# Fitting a nanobody to a winged helix surface

The site on this ArnR1-like winged helix-turn-helix domain-containing protein, from a Candidatus Bathyarchaeota archaeon, mixes nonpolar side chains with charges and exposed backbone. A binder must cover the greasy parts while compensating the polar groups for the water it displaces.

Target sequence: MGKCMLVNLSPSYFFLNMFKYRDRTMIMADILKTVKNSKRGRRKTQIMQAAKLNYIQTKKYLNYLMNYGFLVVTAKETYIITEKGAKFLQLLEMQKLKTIR

Starting nanobody (VHH): EVQLVESGGGVVQPGGSLRLSCAASGFTISGYNMYWYRQAAGIERELIAYISYFGNTYYVDSVKGRFTISRDNSENTMYLQMNSLRAEDTGLYYCARTEPLGGGSGPSGSSRFHWGQGTLVTVSS

Backbone model:
């Protein structure tokens, strides 16, 4: 009875980890959804909580979105969505609806 | 060291135009997201325009259609073309750069900006 049951954990662990991942586009979309309806914007911690990101992910993806021109950060520490960011999010949502059929 | 020097401010009548310059030193402007802010007397600095690393722009509603942000990487200089100026455009105009990509931790925003000293724009009749 000292032998470990290894085989039953490996496939389940791999499968569970697959379901935890979001691709980069999905993460970007989740952030943009959080921010899109606020003219004053959202603070980093609000985005982190709403988009279910850790601290490292939050910094990384906010920088990506700013560099692509989808978000801008203000000196008041809020993130606002740009017209380009809103259009990007809209296109992703339309594409998702078409593929669901 | 990082320096930003604004110039081109002055006194102008309503409806007039000015072009502001932001000369950068200590870094290459094309590698950074860049900003113009405005500060009226007794008010906090407000964002007015932004240009991303890739050249994408953003303007607040109050200046959209009247102001144009641009940059000249060969001169390491950013510009703000201001047309159809109004009395409410009066203020001290700052350019700014954010911290490098992946820098800054926590929620601190304004301490992560490198600011110029500002150039004064007065719109009066």
């Amino acid at each position: 009875m000292g032998k470990c049951m290894l085989v039953n954990l490996s496939p389940s662990y791999f499968f569970l980890n697959m379901f935890k991942y979001r691709d980069r586009t999905m993460i970007m979309a989740d952030i943009l959804k959080t921010v899109k309806n606020s003219k004053r914007g959202r603070r980093k911690t609000q985005i982190m909580q709403a988009a279910k990101l850790n601290y490292i992910q939050t910094k990384k993806y906010l920088n990506y979105l700013m560099n692509y021109g989808f978000l801008v950060v203000t000196a008041k520490e809020t993130y606002i969505i740009t017209e380009k960011g809103a259009k990007f999010l809209q296109l992703l949502e339309m594409q998702k609806l078409k593929t669901i059929r | 060291e990082v320096q930003l020097v604004e110039s081109g401010g002055g006194v102008v009548q309503p409806g007039g135009s000015l072009r502001l310059s932001c000369a950068a030193s200590g870094f290459t402007i094309s590698g950074y997201n860049m900003y113009w802010y405005r500060q009226a007397a007794g008010i906090e600095r407000e964002l007015i325009a932004y240009i991303s690393y890739f050249g994408n722009t953003y303007y607040v509603d109050s200046v959209k259609g009247r102001f144009t942000i641009s940059r000249d990487n060969s001169e390491n200089t950013m510009y703000l073309q201001m047309n159809s100026l109004r009395a409410e455009d009066t203020g001290l105009y700052y350019c700014a750069r954010t911290e490098p990509l992946g820098g800054g931790s926590g929620p601190s925003g304004s301490s992560r900006f490198h600011w110029g000293q500002g150039t004064l724009v007065t719109v009066s009749s």

Every structure and every effect on binding here comes from a computer model's assessment of the interface, with nothing measured. Residues are numbered sequentially along each chain, without an antibody scheme. Each round mutates the parent sequence, meaning the best binder so far.

## The CDR loops against the target's helix and strands

Problem 1. Do Tyr35 to Arg, Ser108 to Asp and Gly109 to Phe help or harm binding?

Solution. They harm predicted binding, and the variant has no reliable pose. In the parent sequence, Tyr35 lies against target Val73 and hydrogen-bonds to its backbone. A flexible, charged arginine may replace that ring poorly, though the CDR3 mutations could also be responsible.

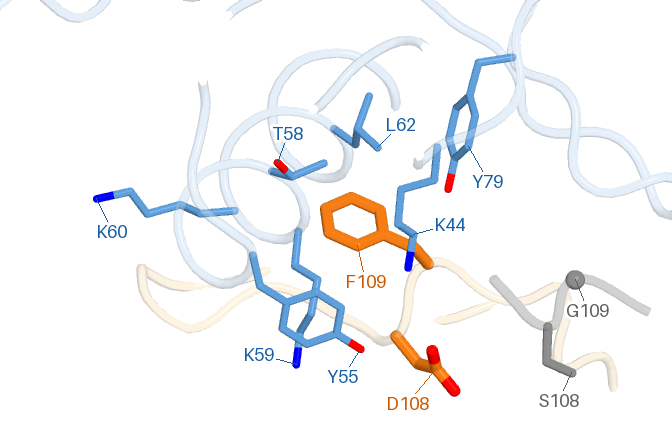
Gly109 to Phe and Ser108 to Asp are overlaid on the parent's pose, with old side chains gray, new ones orange and target residues, including Lys44 and Tyr55, blue. Throughout, dashed lines are the polar contacts of just the one model drawn; the text follows the consensus of the predictions, so the two can differ.

Problem 2. Say whether Tyr35 to Val with Phe54 to Thr raises binding.

Solution. It doesn't; it lowers computed binding. The lost rings cover target Val73 and Tyr68 respectively. Shorter side chains plausibly cannot reach as far, but no dependable pose confirms this.

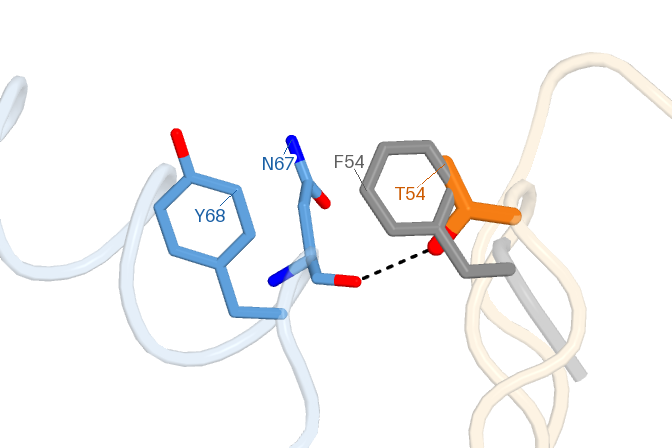
Phe54 to Thr is shown beside target Asn67 and Tyr68.

Problem 3. How do Tyr50 to Phe, Ser52 to Gln and Asn56 to Tyr look for binding?

Solution. Poor; modelled binding deteriorates. The original CDR2 residues hydrogen-bond to the target backbone at Met66, Asn67 and Tyr68 respectively. All are altered at once and the new pose is uncertain, so the cause stays open.

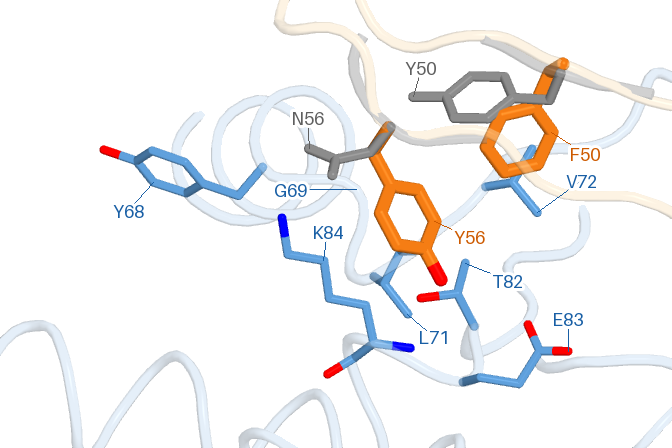
Asn56 to Tyr and Tyr50 to Phe are overlaid on the parent's pose near target Tyr68, Val72 and Lys84.

Problem 4. Weaker or stronger: the binder with Tyr35 to Phe and Ser52 to Glu?

Solution. Weaker, by prediction, with no settled pose. Both mutations remove a hydroxyl that bonds to target backbone, at Val73 and Asn67 respectively. Neither phenylalanine nor charged glutamate can donate a replacement hydrogen bond, which may explain the loss.

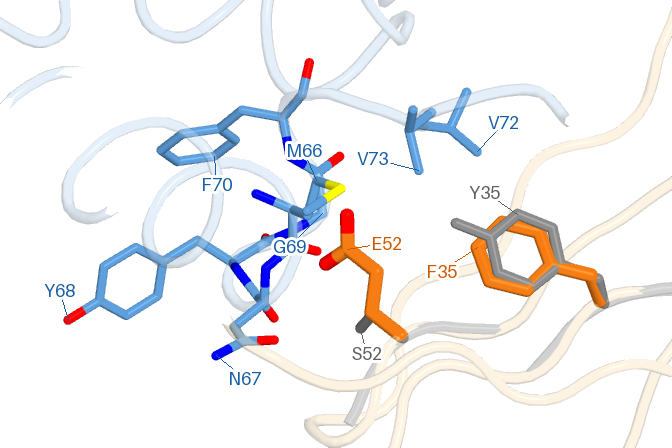
Tyr35 to Phe and Ser52 to Glu are overlaid on the parent's pose near target Asn67 and Val73.

Problem 5. Does Asn33 to Arg with Gly109 to Lys help or harm binding?

Solution. It harms predicted binding. Asn33 in CDR1 hydrogen-bonds to target Asn67, while Gly109 has no steady partner. Long cations may suit this lysine-rich site badly, although the variant cannot be placed with confidence.

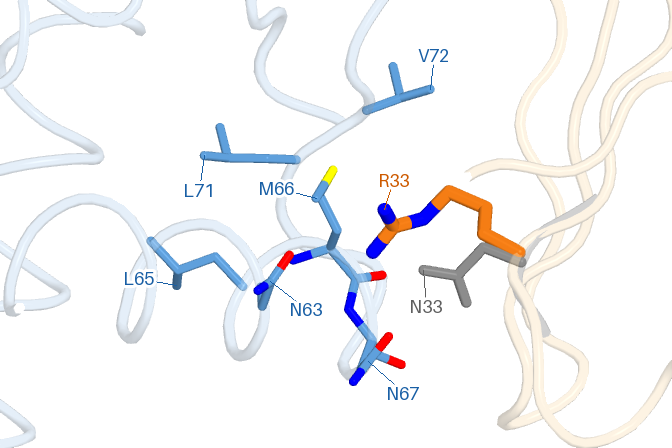
Asn33 to Arg is overlaid on the parent's pose near target Asn63, Met66 and Asn67.

Problem 6. Say whether Tyr58 to Asn, Gly102 to Tyr and Ser105 to Tyr raise binding.

Solution. They don't; computed binding falls and the pose is unresolved. Binder Tyr58 rests on target Val72, Ile80 and Thr82, whereas the CDR3 positions only graze the surface. Either the lost ring or the added bulk could be costly. The starting design remains the parent sequence.

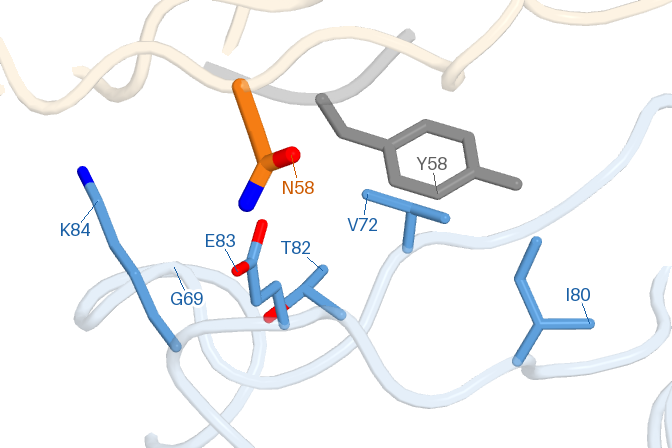
Tyr58 to Asn is shown with target Val72, Ile80 and Thr82.

Problem 7. How does Tyr50 to Phe with Asn56 to Phe look for binding?

Solution. Very promising: predicted binding improves greatly, and this becomes the parent sequence. Phe50 stays on target Val72 but loses the bond to the Met66 backbone. Position 56 trades hydrogen bonds with target Tyr68 and Lys84 for packing against them, and binder Phe54 gains a backbone-to-backbone bond with target Asn67.

A ring plausibly suits the neighbouring tyrosine and the lysine's hydrocarbon stem, though neither mutation is tested alone. Round 3 also contains Phe50, so its loss probably involves Gln52 or the Tyr56 hydroxyl.

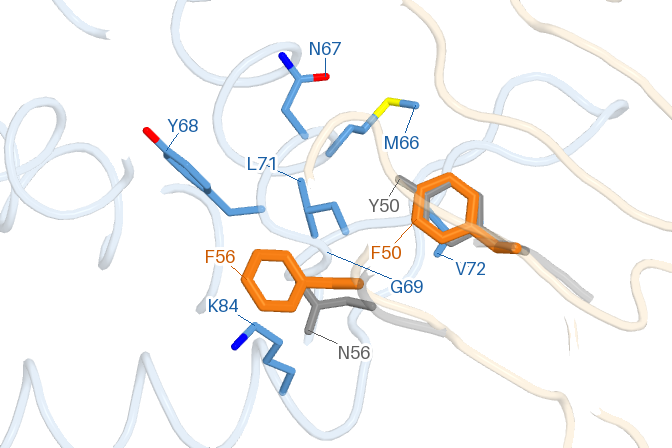
Asn56 to Phe and Tyr50 to Phe are shown with target Met66, Tyr68, Val72 and Lys84.

## CDR3 and its neighbouring loops

Problem 8. Weaker or stronger: the binder with Tyr58 to His and Leu101 to Pro?

Solution. Weaker in the model. His58 keeps target Val72 and Thr82 but loses Ile80. Pro101 gains target Met66 while giving up Lys44 and a backbone hydrogen bond to Asn63, consistent with proline's lack of an amide hydrogen.

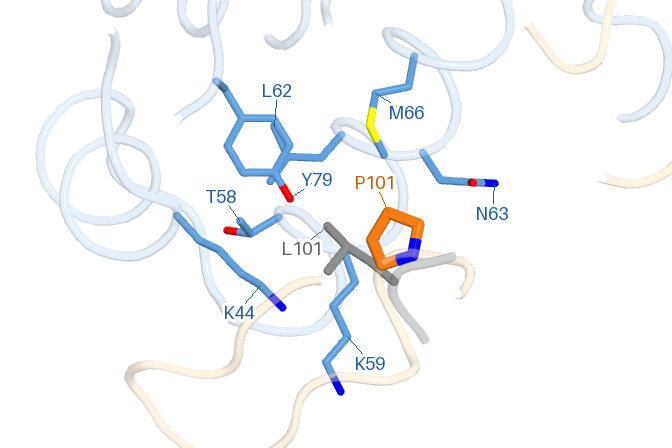
Leu101 to Pro is shown with target Lys44, Leu62, Asn63 and Met66.

Problem 9. Do Pro107 to Asp and Ser111 to Met help or harm binding?

Solution. They harm predicted binding severely, leaving no trustworthy pose. Pro107 has no stable contact, and Ser111 only brushes target Val73, Glu77 and Tyr79. These contacts do not explain so large a loss.

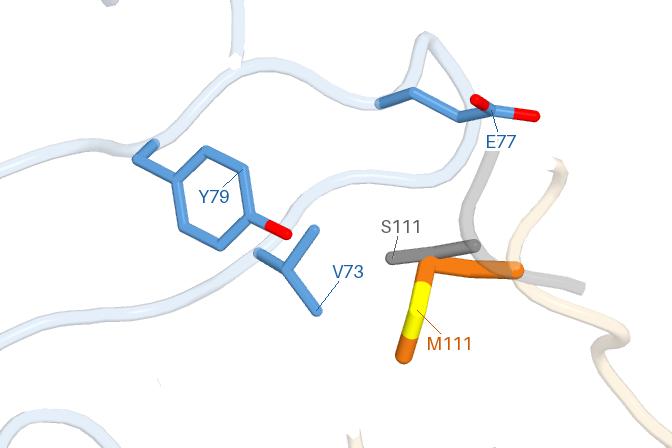
Ser111 to Met is shown near target Val73, Glu77 and Tyr79.

Problem 10. Say whether Phe50 to Tyr, Thr98 to Tyr and Pro100 to Trp raise binding.

Solution. They do, by prediction, and all three enter the parent sequence. Thr98 and Pro100 scarcely reach the target. Tyr98 now covers target Met66, Val73, Glu77 and Tyr79, hydrogen-bonding to Glu77 and Tyr79. Trp100 lies against target Lys44, Thr58, Lys59 and Leu62 and also bonds to Tyr79. Tyr50 recovers its bond to the target's Met66 backbone.

Elsewhere, binder Tyr37 shifts its hydrogen bond from the backbone of target Ala75 to that of Val73, and binder Phe54 loses its backbone bond. Large rings with polar groups seem to fill unused space while finding partners, but the credit belongs to the set.

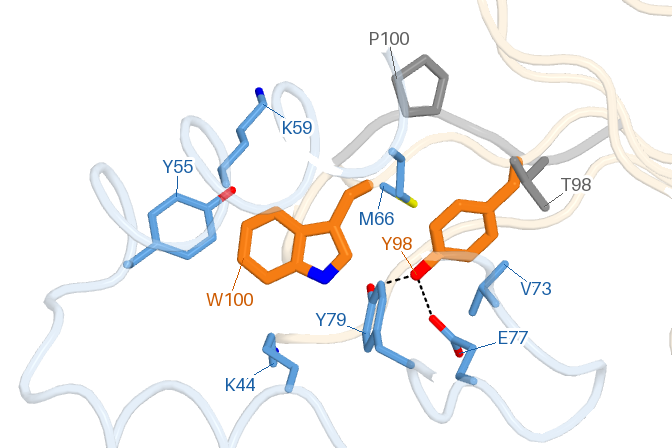
Pro100 to Trp and Thr98 to Tyr are shown with target Lys44, Lys59, Met66, Glu77 and Tyr79.

Problem 11. How do Asn33 to Met, Gly102 to Phe and Ser111 to Lys look for binding?

Solution. Very poor; computed binding drops sharply. Met33 touches target Met66 and Asn67 but loses the hydrogen bond to Asn67. Lys111 loses serine's bond to target Glu77, and Phe102 hardly engages. The variant seems to surrender polar contacts for little useful packing.

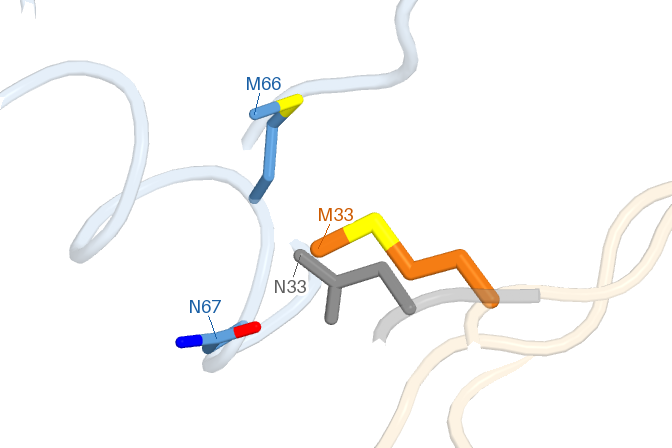
Asn33 to Met is shown beside target Met66 and Asn67.

Problem 12. Weaker or stronger: the binder with Ile29 to Phe, Phe54 to Leu and Pro107 to Ser?

Solution. Stronger, as modelled, and this becomes the parent sequence. Leu54 sits against target Asn67 and Tyr68 just as phenylalanine does, while binder positions 29 and 107 have no lasting target contact before or after. The contacts leave this gain unexplained.

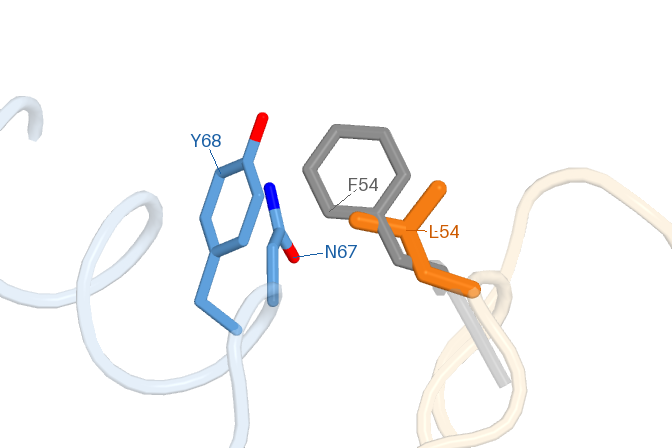
Phe54 to Leu is shown beside target Asn67 and Tyr68.

## The patch around target Met66 and Val73, and its rim

Problem 13. Do Tyr35 to Phe and Tyr98 to Val help or harm binding?

Solution. They harm predicted binding. Phe35 still touches target Val73 but cannot bond to its backbone. Val98 retains only Val73 of tyrosine's target partners, and binder Ser111 loses its bond to target Glu77. Nonpolar contact alone appears an inadequate substitute.

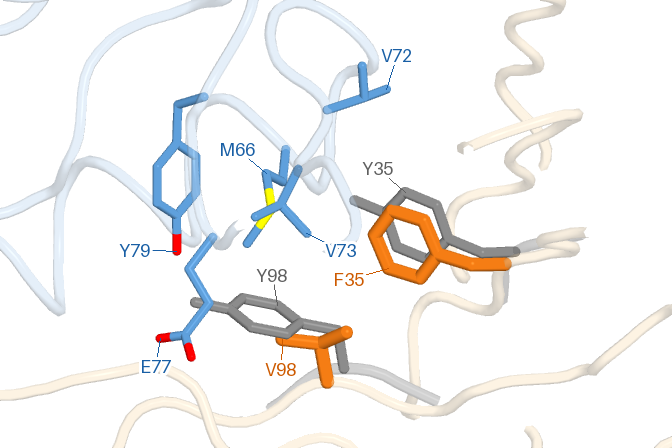
Tyr98 to Val and Tyr35 to Phe are shown with target Met66, Val73, Glu77 and Tyr79.

Problem 14. Say whether Tyr50 to Val with Phe56 to Leu raises binding.

Solution. It doesn't; computed binding falls steeply, and no clear pose emerges. Tyr50 spans target Val72 and the Met66 backbone, while Phe56 covers target Tyr68 and Lys84. The replacements are hydrophobic too, so reach or flatness probably matters at one or both positions.

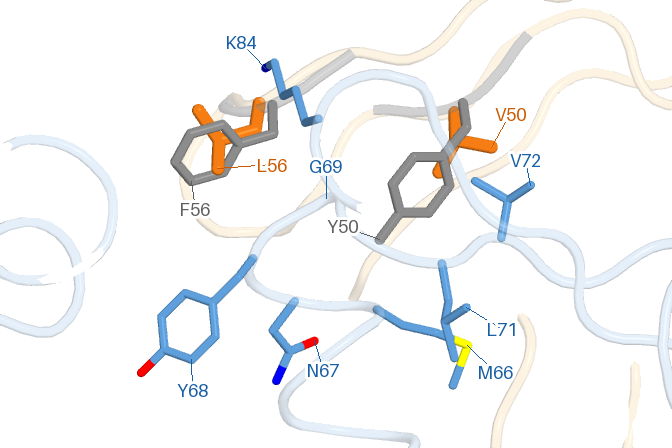
Phe56 to Leu and Tyr50 to Val are shown with target Met66, Tyr68, Val72 and Lys84.

Problem 15. How does Tyr53 to Gln with Ser111 to Lys look for binding?

Solution. Unremarkable, with predicted binding about unchanged, so the parent sequence stays. Gln53 preserves the contact with target Asn67. Lys111 forfeits serine's hydrogen bonds to target Lys44 and Glu77. Those bonds thus seem dispensable, which points toward Met33 or Phe102 as the trouble in round 11.

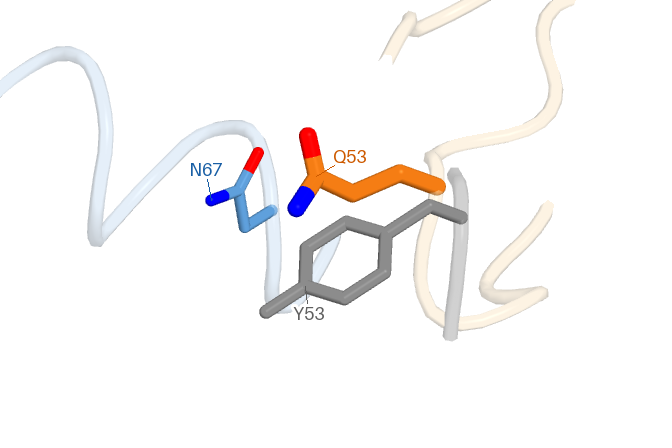
Tyr53 to Gln is shown beside target Asn67.

Problem 16. Weaker or stronger: the binder with Tyr98 to Ile and Gly109 to Ile?

Solution. Much weaker in the model, with no reliable pose. Isoleucine cannot reproduce Tyr98's hydrogen bonds to target Glu77 and Tyr79. In this parent sequence, the Gly109 backbone bonds to target Lys44 and Tyr55, an arrangement that a branched side chain might disturb.

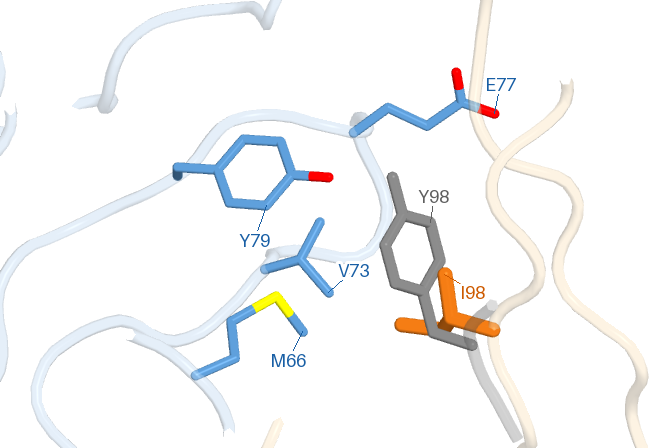
Tyr98 to Ile is shown with target Met66, Val73, Glu77 and Tyr79.

Problem 17. Do Tyr50 to Ile, Tyr53 to Leu and Tyr58 to Leu help or harm binding?

Solution. They greatly harm expected binding. Ile50 loses the bond to the target's Met66 backbone and Leu58 loses target Val72, although Leu53 still meets target Asn67. Binder Tyr35 also loses its bond to target Val73, suggesting that the CDR2 rings help position their neighbours.

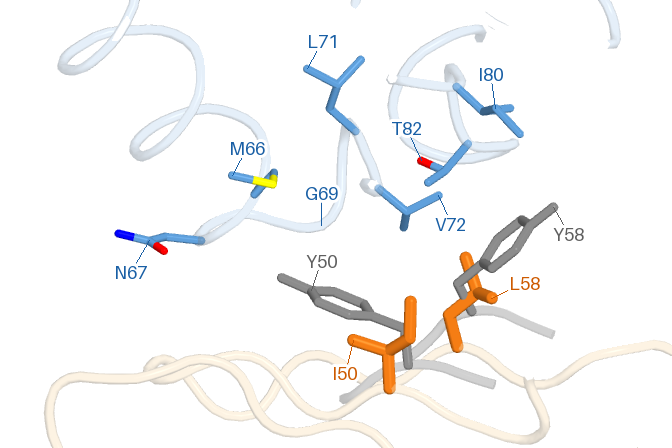
Tyr50 to Ile and Tyr58 to Leu are shown with target Met66, Val72 and Thr82.

Problem 18. Say whether Tyr50 to Lys with Tyr98 to Trp raises binding.

Solution. It doesn't; predicted binding is far lower. Lys50 keeps target Val72 and bonds to the backbone of Met66 and Leu71, but burying its charge may be expensive. Trp98 touches target Val73 and Glu77 without tyrosine's hydrogen bonds, and binder Tyr35 again loses its bond. A new salt bridge from binder Arg112 to target Glu77 does not compensate.

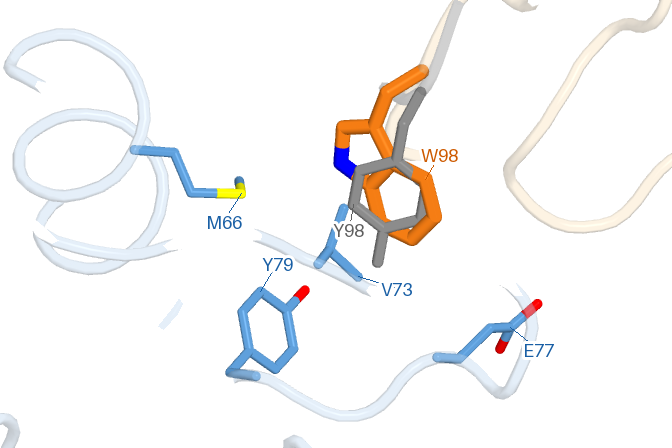
Tyr98 to Trp is shown with target Met66, Val73, Glu77 and Tyr79.

Problem 19. How does Thr57 to Asp with Ser111 to Arg look for binding?

Solution. Poor; modelled binding declines. Asp57 gains a salt bridge and a backbone hydrogen bond with target Lys84, which threonine only skims. Arg111 loses serine's bonds to target Lys44 and Glu77, but round 15 tolerates that loss, so the contacts give no clear cause. An exposed salt bridge may barely repay the cost of shedding water.

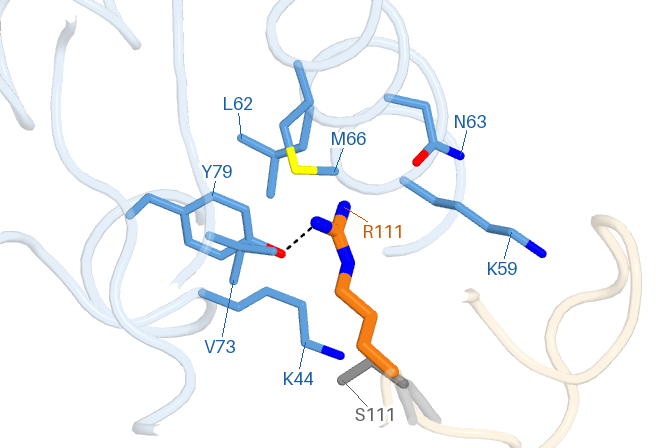
Ser111 to Arg is shown with target Lys44, Leu62, Met66 and Tyr79.

## The whole interface

The best design comes from round 12. It carries Ile29 to Phe, Phe54 to Leu, Asn56 to Phe, Thr98 to Tyr, Pro100 to Trp and Pro107 to Ser, with Tyr50 restored. Its interface is confidently modelled, and its predicted binding is far better than the starting design's.

Final sequence: EVQLVESGGGVVQPGGSLRLSCAASGFTFSGYNMYWYRQAAGIERELIAYISYLGFTYYVDSVKGRFTISRDNSENTMYLQMNSLRAEDTGLYYCARYEWLGGGSGSSGSSRFHWGQGTLVTVSS

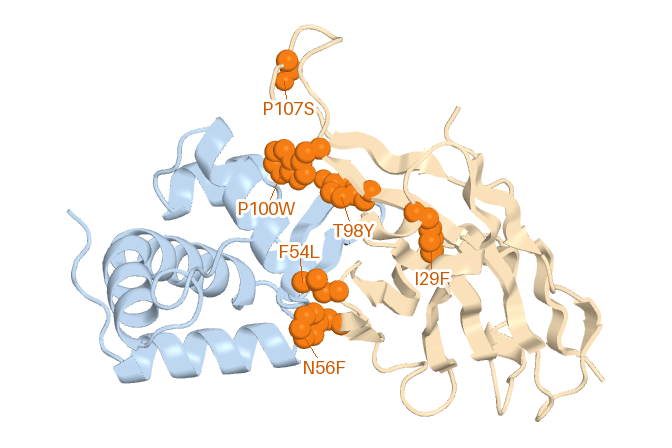
The final complex shows the target in pale blue and the binder in pale orange, with side chains that differ from the start as orange spheres.

The predictions favor a binder that lays rings over the target's nonpolar patches and hydrogen-bonds to the groups beside them, though every preference is inferred from combined mutations. In CDR3, they favor Tyr98 reaching from target Met66 to Glu77 and Tyr79, Trp100 against the target helix bearing Lys59 and Leu62, and glycine at 109. In CDR2, they favor Phe56 against target Tyr68 and Lys84, with Tyr58 and an aromatic residue at 50 over target Val72. Binder Tyr35 and Tyr37 supply hydroxyls to the target's Val73 backbone, while small, polar Asn33 and Ser52 pair with target Asn67.

Binder positions 53, 54 and 111 appear to tolerate some change. The predictions disfavor replacing the central rings with aliphatic or charged side chains, enlarging binder residues 33 and 52, and relying on a new salt bridge to offset losses elsewhere.